The target was a pyridoxamine 5'-phosphate oxidase family protein from Erysipelothrix. Its modelled binding site combined a short helical stretch, neighbouring strands and adjoining loops.

Target sequence: MFEWVTGNAELEIVTLSDRSLTLNQNAMVHFVDSQFVLVGFSDDGKVGIKPVTKRDLELNAYPKQNLHKISIGKGYAKINNRALCDLIASKINKPLDGQKVIAEYDDHQHTLVFDLDAINTKGVIG

Starting antibody Fv: VH: QVQLVQSGAEVKKPGASVKVSCKASGYTSKNYLMHWVRQAPGQGLEWMGYILMSKGKPKYNEKFRGKATMTSDTSASTAYMELSSLRSDDTAVYYCARNDLNGPKDEYWGQGTTVTVSS VL: DIVMTQSPSTLSASVGDRVTITCKASQDVEKRLAWYQQKPGKAPKLLISDASTLQSGVPSRFSGSGSGTEFTLTISSLQPDDFATYFCQQQFNLPLTFGQGTKLEIK

Here is the predicted structure of the unmutated complex.
């Protein structure tokens, strides 16, 4: 008896556009209770998106200027931030035009992570 | 193919509670959202919230916070919604629904559960 | 909450007619708008997602258009199976909200 595996069904995907980052359903589930996220860049070319909890906000755990709003819709989440998207486009030296990248949630750091180099190599998504 | 089968019709008196079930079959992934939608007689549709099946973590429309309690049994692929302190205006058909994992390309709905609240 | 307003509330038409139903959002929902068809005693059926994307098995006589705050559902040549109630739903932000519905009746 074979158990057939659905192709890209469980992948966490971030879609990059000129004004927003969009998280598919598998990625958004880490953010369903968050109104804000942190977004950071690593020295080795990765992007991290970290959910900010209600407790973090109550404790003023992070500088307010580092908080980015996240909107939760049906089957997706969106971070509308042109300045962030301009910075990403600068780092890859290409305009953002709906590119999709595979992300992975790091349970130790509580951060959704993707690699900027995956954008340039034309991932197998889609 | 995914099927959503809901529990049968319920008749309740004001002040009682009711628990509606929605069982998914033909599906192996546990990491999806089950939505609940209600429709009062002759009325439109209202989104009540969803539950993340894998973690049993609900998100409510604030209109229904305190009225509805959503839970899940991941091993049985079943979502539950309990309505408490029933009133006559809770009379409605209650639907469960879920999306295809790759977004809203395909969407599946239960057959609906009629809950009637009468004296 | 994002309020969705449909017009008309009721539409009478004949087989073969072109019909258009409109849906207005109280704020910009981009293209995150779905159209549902519901027949009496049945669950809603998703016809169109993301304003214009036709679902599997939906006849090509159905089409959707719009973005932002104004959206339309068009049936190019009405068939007997199309007499039903139609709802739009914004899927941009929680809580998800439906329009009040448009009942399409046979003339």
């Amino acid at each position: 008896m074979f158990e057939w595996v659905t192709g890209n069904a469980e992948l966490e995907i971030v879609t990059l556009s000129d004004r927003s980052l969009t998280l598919n359903q598998n990625a958004m589930v880490h953010f369903v209770d968050s109104q804000f996220v942190l977004v950071g860049f690593s020295d080795d070319g990765k992007v991290g998106i970290k959910p900010v909890t209600k407790r973090d906000l109550e404790l003023n755990a992070y500088p307010k200027q580092n908080l980015h709003k996240i909107s939760i819709g049906k089957g997706y989440a969106k971070i509308n931030n042109r300045a962030l998207c301009d910075l990403i486009a600068s780092k890859i030296n290409k305009p953002l035009d709906g590119q999709k990248v595979i992300a992975e949630y790091d349970d130790h750091q509580h951060t959704l992570v993707f690699d900027l180099d995956a954008i340039n190599t034309k991932g197998v998504i889609g | 193919q995914v099927q959503l089968v809901q529990s049968g019709a319920e008749v309740k008196k004001p002040g009682a509670s009711v628990k509606v079930s929605c069982k998914a079959s033909g599906y192996t992934s546990k990491n999806y959202l089950m939505h609940w939608v209600r429709q009062a007689p002759g009325q439109g549709l209202e989104w009540m919230g969803y539950i993340l099946m894998s973690k049993g973590k609900p998100k409510y429309n604030e209109k229904f916070r305190g009225k509805a309690t959503m839970t899940s049994d991941t091993s049985a692929s079943t979502a539950y919604m309990e309505l408490s302190s029933l009133r006559s205006d809770d009379t409605a058909v209650y639907y469960c629904a879920r999306n295809d994992l790759n977004g809203p390309k395909d969407e599946y709905w239960g057959q609906g559960t009629t809950v009637t609240v009468s004296s | 909450d994002i309020v969705m307003t449909q017009s008309p509330s009721t539409l009478s038409a004949s087989v073969g007619d072109r019909v258009t139903i409109t849906c207005k959002a109280s704020q910009d929902v981009e293209k995150r708008l779905a159209w549902y068809q519901q027949k009496p005693g049945k669950a809603p059926k998703l016809l169109i997602s993301d304003a214009s994307t036709l679902q599997s098995g939906v006849p090509s006589r159905f089409s959707g258009s719009g973005s932002g705050t104004e959206f339309t559902l068009t049936i190019s040549s009405l068939q007997p199976d199309d007499f039903a109630t139609y709802f739009c739903q914004q899927q941009f932000n929680l809580p998800l909200t439906f329009g009040q519905g448009t009942k399409l009746e046979i003339k």

Antibody residues carry the prefix H: (heavy) or L: (light), and unprefixed residues belong to the target. Numbering is sequential along each chain. The heavy chain faced Gln25, Val29 and Val32 in and beside the helix, the light chain met Ile72, Tyr76 and Lys78 on the strands, and both surrounded Lys74. All structures and effects on binding described here were computed rather than measured.

## Trial 1: L:Q91L

L:Q91L replaced a CDR-L3 glutamine that lay against Lys74 and shared a backbone hydrogen bond with it. The result was a large predicted loss relative to the starting design, with no reliable bound arrangement. Leucine retains the backbone groups, so the polar side chain probably mattered near the lysine.

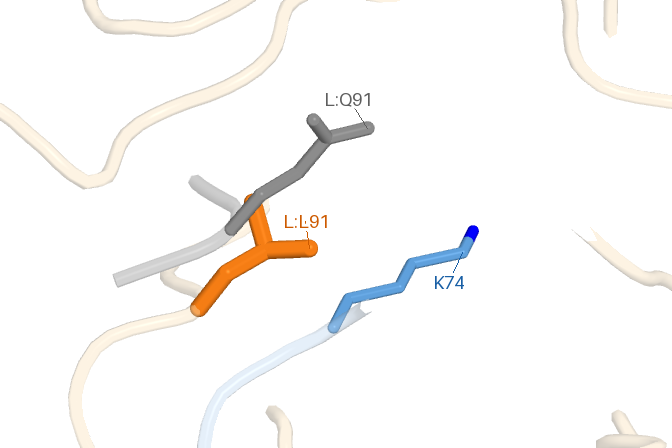
L:Q91L beside Lys74, with the old side chain in gray, the new one in orange and the target in blue. In every panel, a dashed line is a polar contact in that particular model; the discussion ignores those that don't recur across predictions.

## Trial 2: H:L33R

In CDR-H1, H:L33R substituted arginine for a leucine resting on Gln25. A large predicted loss followed, and the antibody could not be placed with confidence. A long, charged side chain may be poorly suited to the largely nonpolar surface nearby.

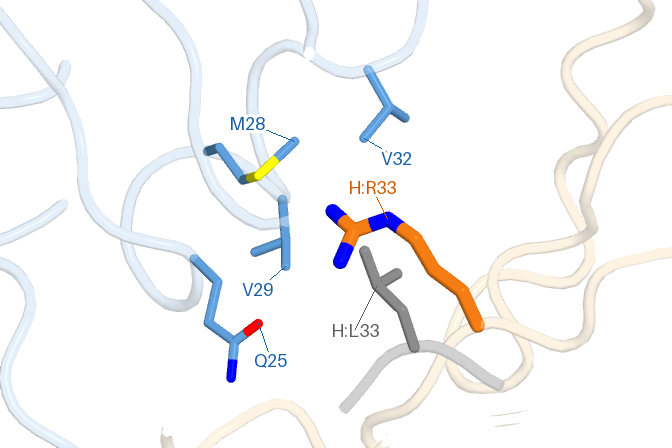
H:L33R with Gln25, Met28, Val29 and Val32.

## Trial 3: H:S29K/H:E107D

H:S29K/H:E107D changed a CDR-H1 serine that grazed Glu10 and a CDR-H3 glutamate salt-bridged to Lys74. The pair brought a large predicted loss, leaving the starting design as the current lead. No dependable complex emerged. The shorter aspartate may have struggled to reach Lys74, although the two edits were not separated.

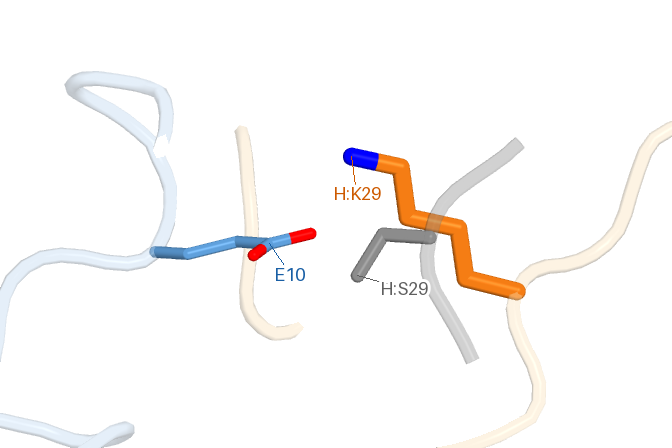
H:S29K beside Glu10.

## Trial 4: L:R32H/L:F92Y

L:R32H/L:F92Y altered two neighbours of Tyr76: the CDR-L1 arginine lay against it, and the CDR-L3 phenylalanine made a backbone hydrogen bond to it. Predicted binding was essentially unchanged, and neither edit was kept. Both contacts survived, while new hydrogen bonds joined L:His32 to Tyr76 and Lys78, L:Tyr92 to Asn80, and the L:Gln91 backbone to Tyr76. These may merely have replaced bonds to water.

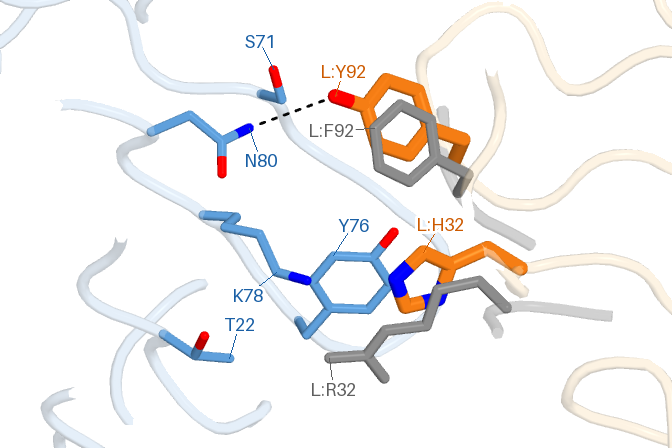
L:R32H/L:F92Y with Thr22, Ser71, Tyr76, Lys78 and Asn80.

## Trial 5: L:F92Y/L:N93I

L:F92Y/L:N93I paired the same tyrosine with replacement of an asparagine that brushed Ser71, Ile72, Gly73 and Tyr76. A predicted gain made this variant the current lead. L:Tyr92 retained the backbone bond to Tyr76, and L:Ile93 settled against Ser71. Closer packing by the branched side chain plausibly helped, though its contribution was not isolated.

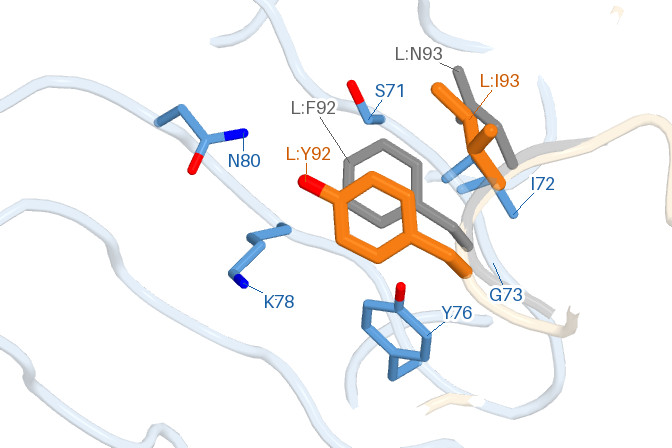
L:F92Y/L:N93I with Ser71, Ile72, Gly73, Tyr76, Lys78 and Asn80.

## Trial 6: H:S29K/L:Y92F

H:S29K/L:Y92F replaced the serine grazing Glu10 and restored phenylalanine at the position bonded to Tyr76. The prediction hardly moved, and the current lead stood. H:Lys29 leaned on Glu10, L:Ile93 lost its packing against Ser71, and L:Phe92 kept the bond to Tyr76. Because that bond used the backbone, either aromatic ring could probably serve.

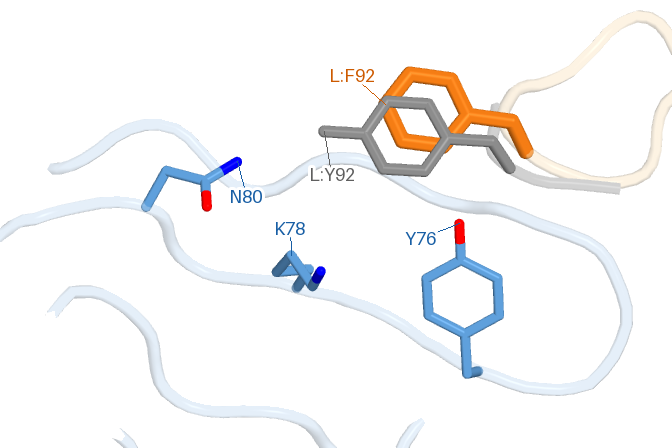
L:Y92F with Tyr76, Lys78 and Asn80.

## Trial 7: L:L94Y

L:L94Y enlarged a CDR-L3 leucine that met Ile72 through packing and a backbone hydrogen bond. This produced a predicted loss. Tyrosine preserved both interactions and also reached Gly73 and Lys74, but H:His35 lost its packing against Lys74. The ring may have disturbed the fit around that lysine.

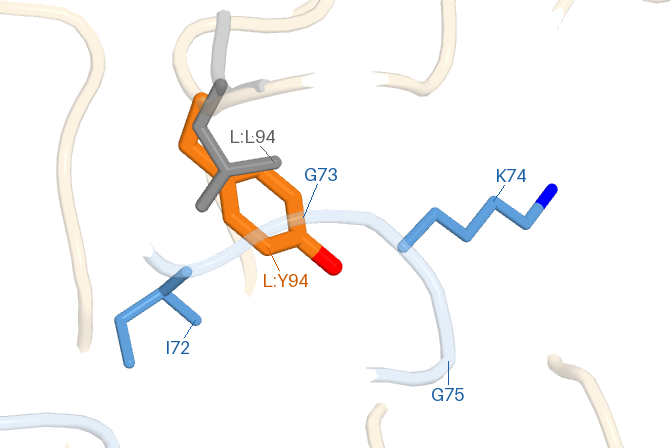
L:L94Y with Ile72, Gly73, Lys74 and Gly75.

## Trial 8: H:L33F

H:L33F replaced a leucine that, in the current lead, only skimmed Gln25 and Met28. The predicted gain was large, and the edit was carried forward. Phenylalanine lay across Gln25, Met28, Val29 and Val32, probably burying hydrophobic surface that the smaller leucine had left poorly covered.

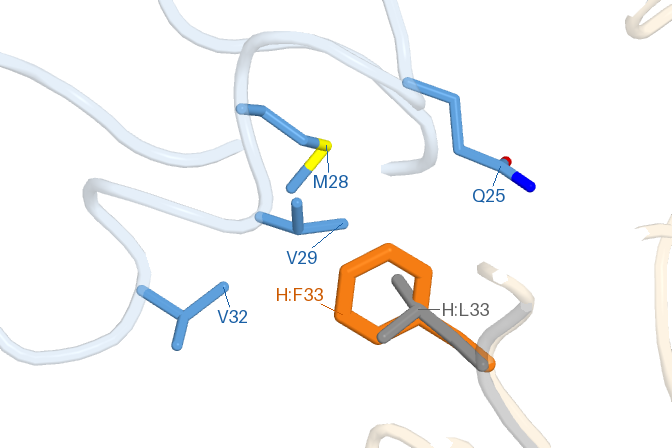
H:L33F with Gln25, Met28, Val29 and Val32.

## Trial 9: H:Y32V/H:L101P

H:Y32V/H:L101P changed a CDR-H1 tyrosine in marginal contact with Gln25 and a CDR-H3 leucine that scarcely reached Ala9. Together they yielded a predicted gain and entered the current lead. H:Val32 remained peripheral, whereas H:Pro101 rested against Gln25 and the unedited H:Asn31 now packed against Asn26. The loops may have seated more closely on the helix, but neither edit could be credited alone.

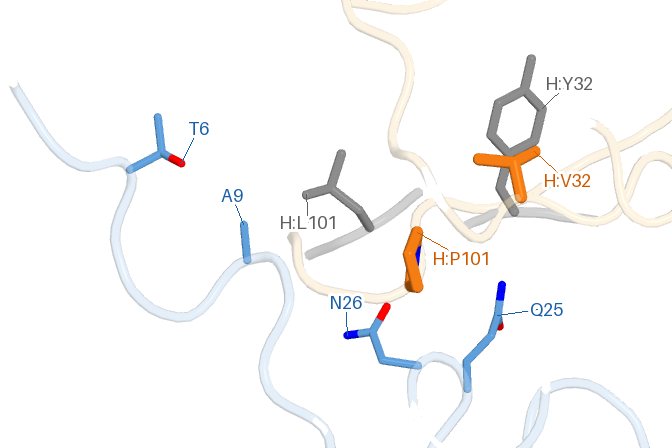
H:Y32V/H:L101P with Thr6, Ala9, Gln25 and Asn26.

## Trial 10: H:Y50N/H:E107Q

H:Y50N/H:E107Q removed a CDR-H2 ring lightly touching Met28, Val32 and Ile72, and neutralised the glutamate paired with Lys74. The variant showed a large predicted loss, and its binding geometry was uncertain. Loss of the salt bridge, the aromatic bulk or both could have been responsible.

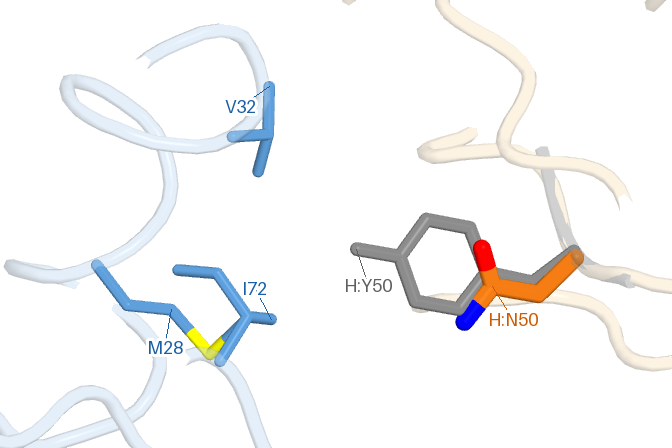
H:Y50N laid onto the earlier design's pose, with Met28, Val32 and Ile72.

## Trial 11: H:N31Y/L:R32Y

H:N31Y/L:R32Y introduced two tyrosines. The asparagine had hydrogen-bonded to Asn26 and, through its backbone, Gln25, while packing against Asn26 and Val29; the arginine had rested on Tyr76. The outcome was a predicted loss. H:Tyr31 reached Glu10 and exchanged the Asn26 bond for one to Glu12, L:Tyr32 added packing and a hydrogen bond with Lys78, and H:Asn99 bonded to Gln25. These contacts did not readily explain the result, although the Asn26 bond may have mattered.

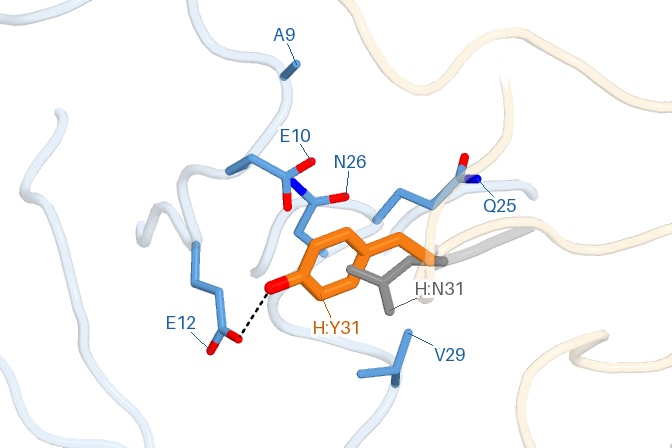
H:N31Y with Ala9, Glu10, Glu12, Gln25, Asn26 and Val29.

## Trial 12: H:F33D

H:F33D put a small acid in place of the ring spanning Gln25, Met28, Val29 and Val32. A predicted loss resulted. Aspartate hydrogen-bonded to Gln25 and L:Arg32 to the Lys74 backbone, but the ring's packing disappeared, as did that of H:Asn31 against Asn26. The polar bonds apparently could not replace hydrophobic coverage.

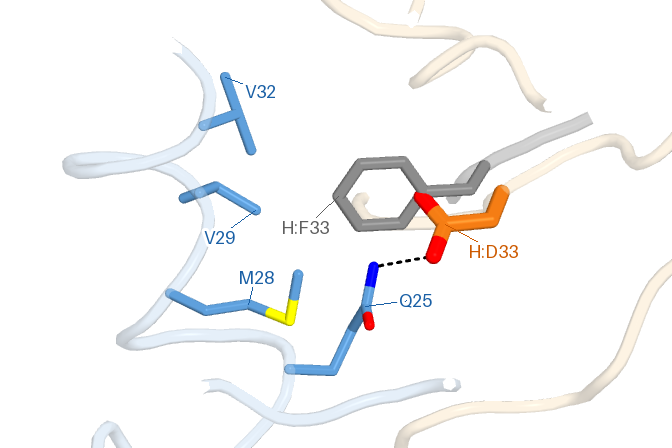
H:F33D with Gln25, Met28, Val29 and Val32.

## Trial 13: H:P101S/L:R32S

H:P101S/L:R32S substituted serines for the proline against Gln25 and the arginine against Tyr76. The predicted loss was large. H:Ser101 hydrogen-bonded to the Ala9 backbone, while L:Ser32 and the L:Gln91 backbone bonded to Tyr76. Both edited positions gave up their packing, a likely cost, and removing proline may also have loosened CDR-H3.

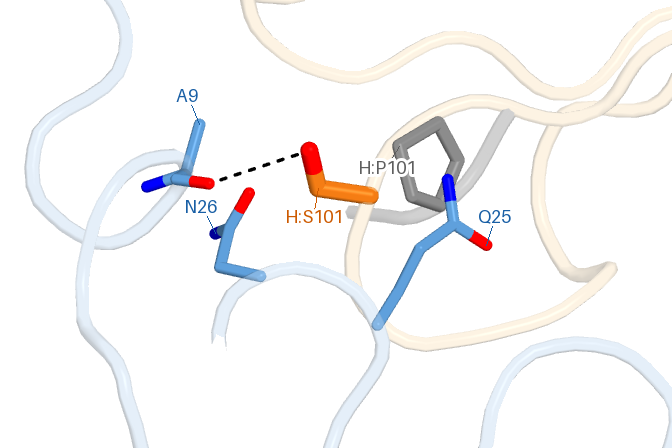
H:P101S with Ala9, Gln25 and Asn26.

## Trial 14: H:E107Q/L:L96D

H:E107Q/L:L96D neutralised the salt-bridge partner of Lys74 and replaced a leucine flanking that lysine with an acid. Relocating the charge gave a predicted loss. L:Asp96 took over the salt bridge and H:His35 hydrogen-bonded to Lys74, but H:Gln107 made no consistent contact. Among other shifts, the framework residue L:Tyr36 lost its bond to Lys74, and H:Asn102 its packing against Ala9. The position of the charge therefore seemed to matter.

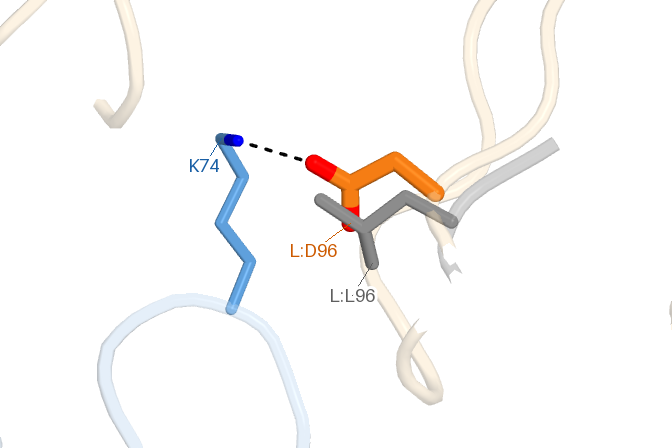
L:L96D beside Lys74.

## Trial 15: H:F33W/L:I93L

H:F33W/L:I93L enlarged the ring covering Gln25, Met28, Val29 and Val32, and reshaped the side chain against Ser71. The combination registered a predicted loss. Tryptophan covered the same residues, L:Leu93 only brushed the strand, and L:Arg32 sat near the like-charged Lys78. Looser packing, repulsion or excess bulk might each have contributed.

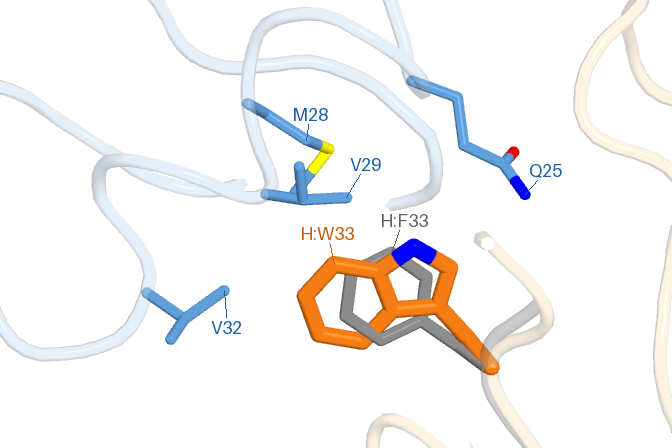
H:F33W with Gln25, Met28, Val29 and Val32.

## Trial 16: L:E30W

L:E30W replaced the CDR-L1 glutamate salt-bridged to Lys78. It incurred a large predicted loss. Tryptophan lay against Arg19, Lys78 and Asn80, while L:Tyr92 engaged Ser71 and L:Arg32 bonded to the Lys74 backbone. On this basic surface, added contact was probably a poor substitute for complementary charge.

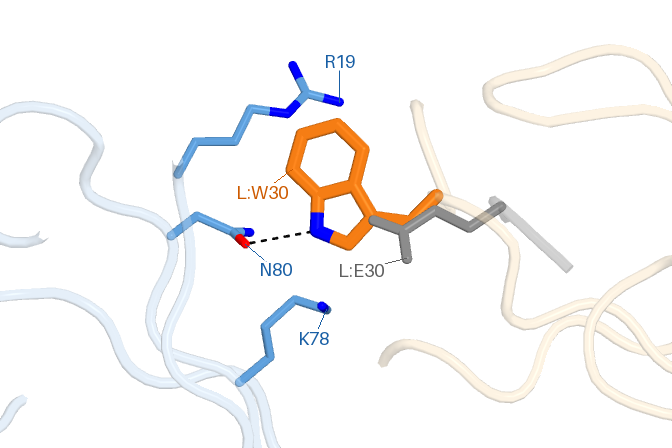
L:E30W with Arg19, Lys78 and Asn80.

## What the predictions favored

The best design was that of trial 9, carrying H:Y32V/H:L33F/H:L101P/L:F92Y/L:N93I. It showed a large predicted gain over the start and a confidently modelled interface.

Final sequence: VH: QVQLVQSGAEVKKPGASVKVSCKASGYTSKNVFMHWVRQAPGQGLEWMGYILMSKGKPKYNEKFRGKATMTSDTSASTAYMELSSLRSDDTAVYYCARNDPNGPKDEYWGQGTTVTVSS VL: DIVMTQSPSTLSASVGDRVTITCKASQDVEKRLAWYQQKPGKAPKLLISDASTLQSGVPSRFSGSGSGTEFTLTISSLQPDDFATYFCQQQYILPLTFGQGTKLEIK

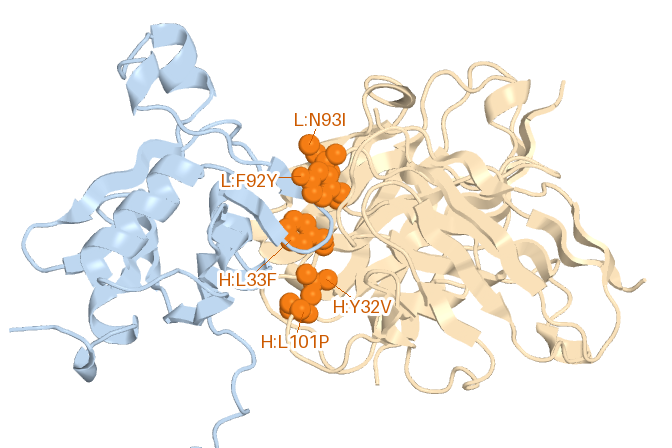
The final complex, with the target in pale blue, the antibody in pale orange and side chains differing from the start as orange spheres.

At the helix, the predictions favored hydrophobic coverage by H:Phe33, which outperformed leucine and aspartate; arginine fared badly, and tryptophan brought no benefit in the pair tested. H:Pro101 against Gln25, introduced with H:Val32, and the small amide of H:Asn31 bonded to Asn26 completed this face.

Around Lys74, they favored a glutamate at H:107, a polar glutamine at L:91 and leucines at L:94 and L:96, with H:His35 and L:Tyr36 undisturbed. Along the strands, the preferred arrangement set the acidic L:Glu30 opposite Lys78, the branched L:Ile93 against Ser71 and a side chain large enough to pack against Tyr76 at L:32, with either phenylalanine or tyrosine at L:92.

The changes to avoid, on these predictions, were placing charge on the hydrophobic patch, removing or displacing the acids paired with either lysine, trading packing for small polar groups, and adding bulky rings where a smaller residue already fitted.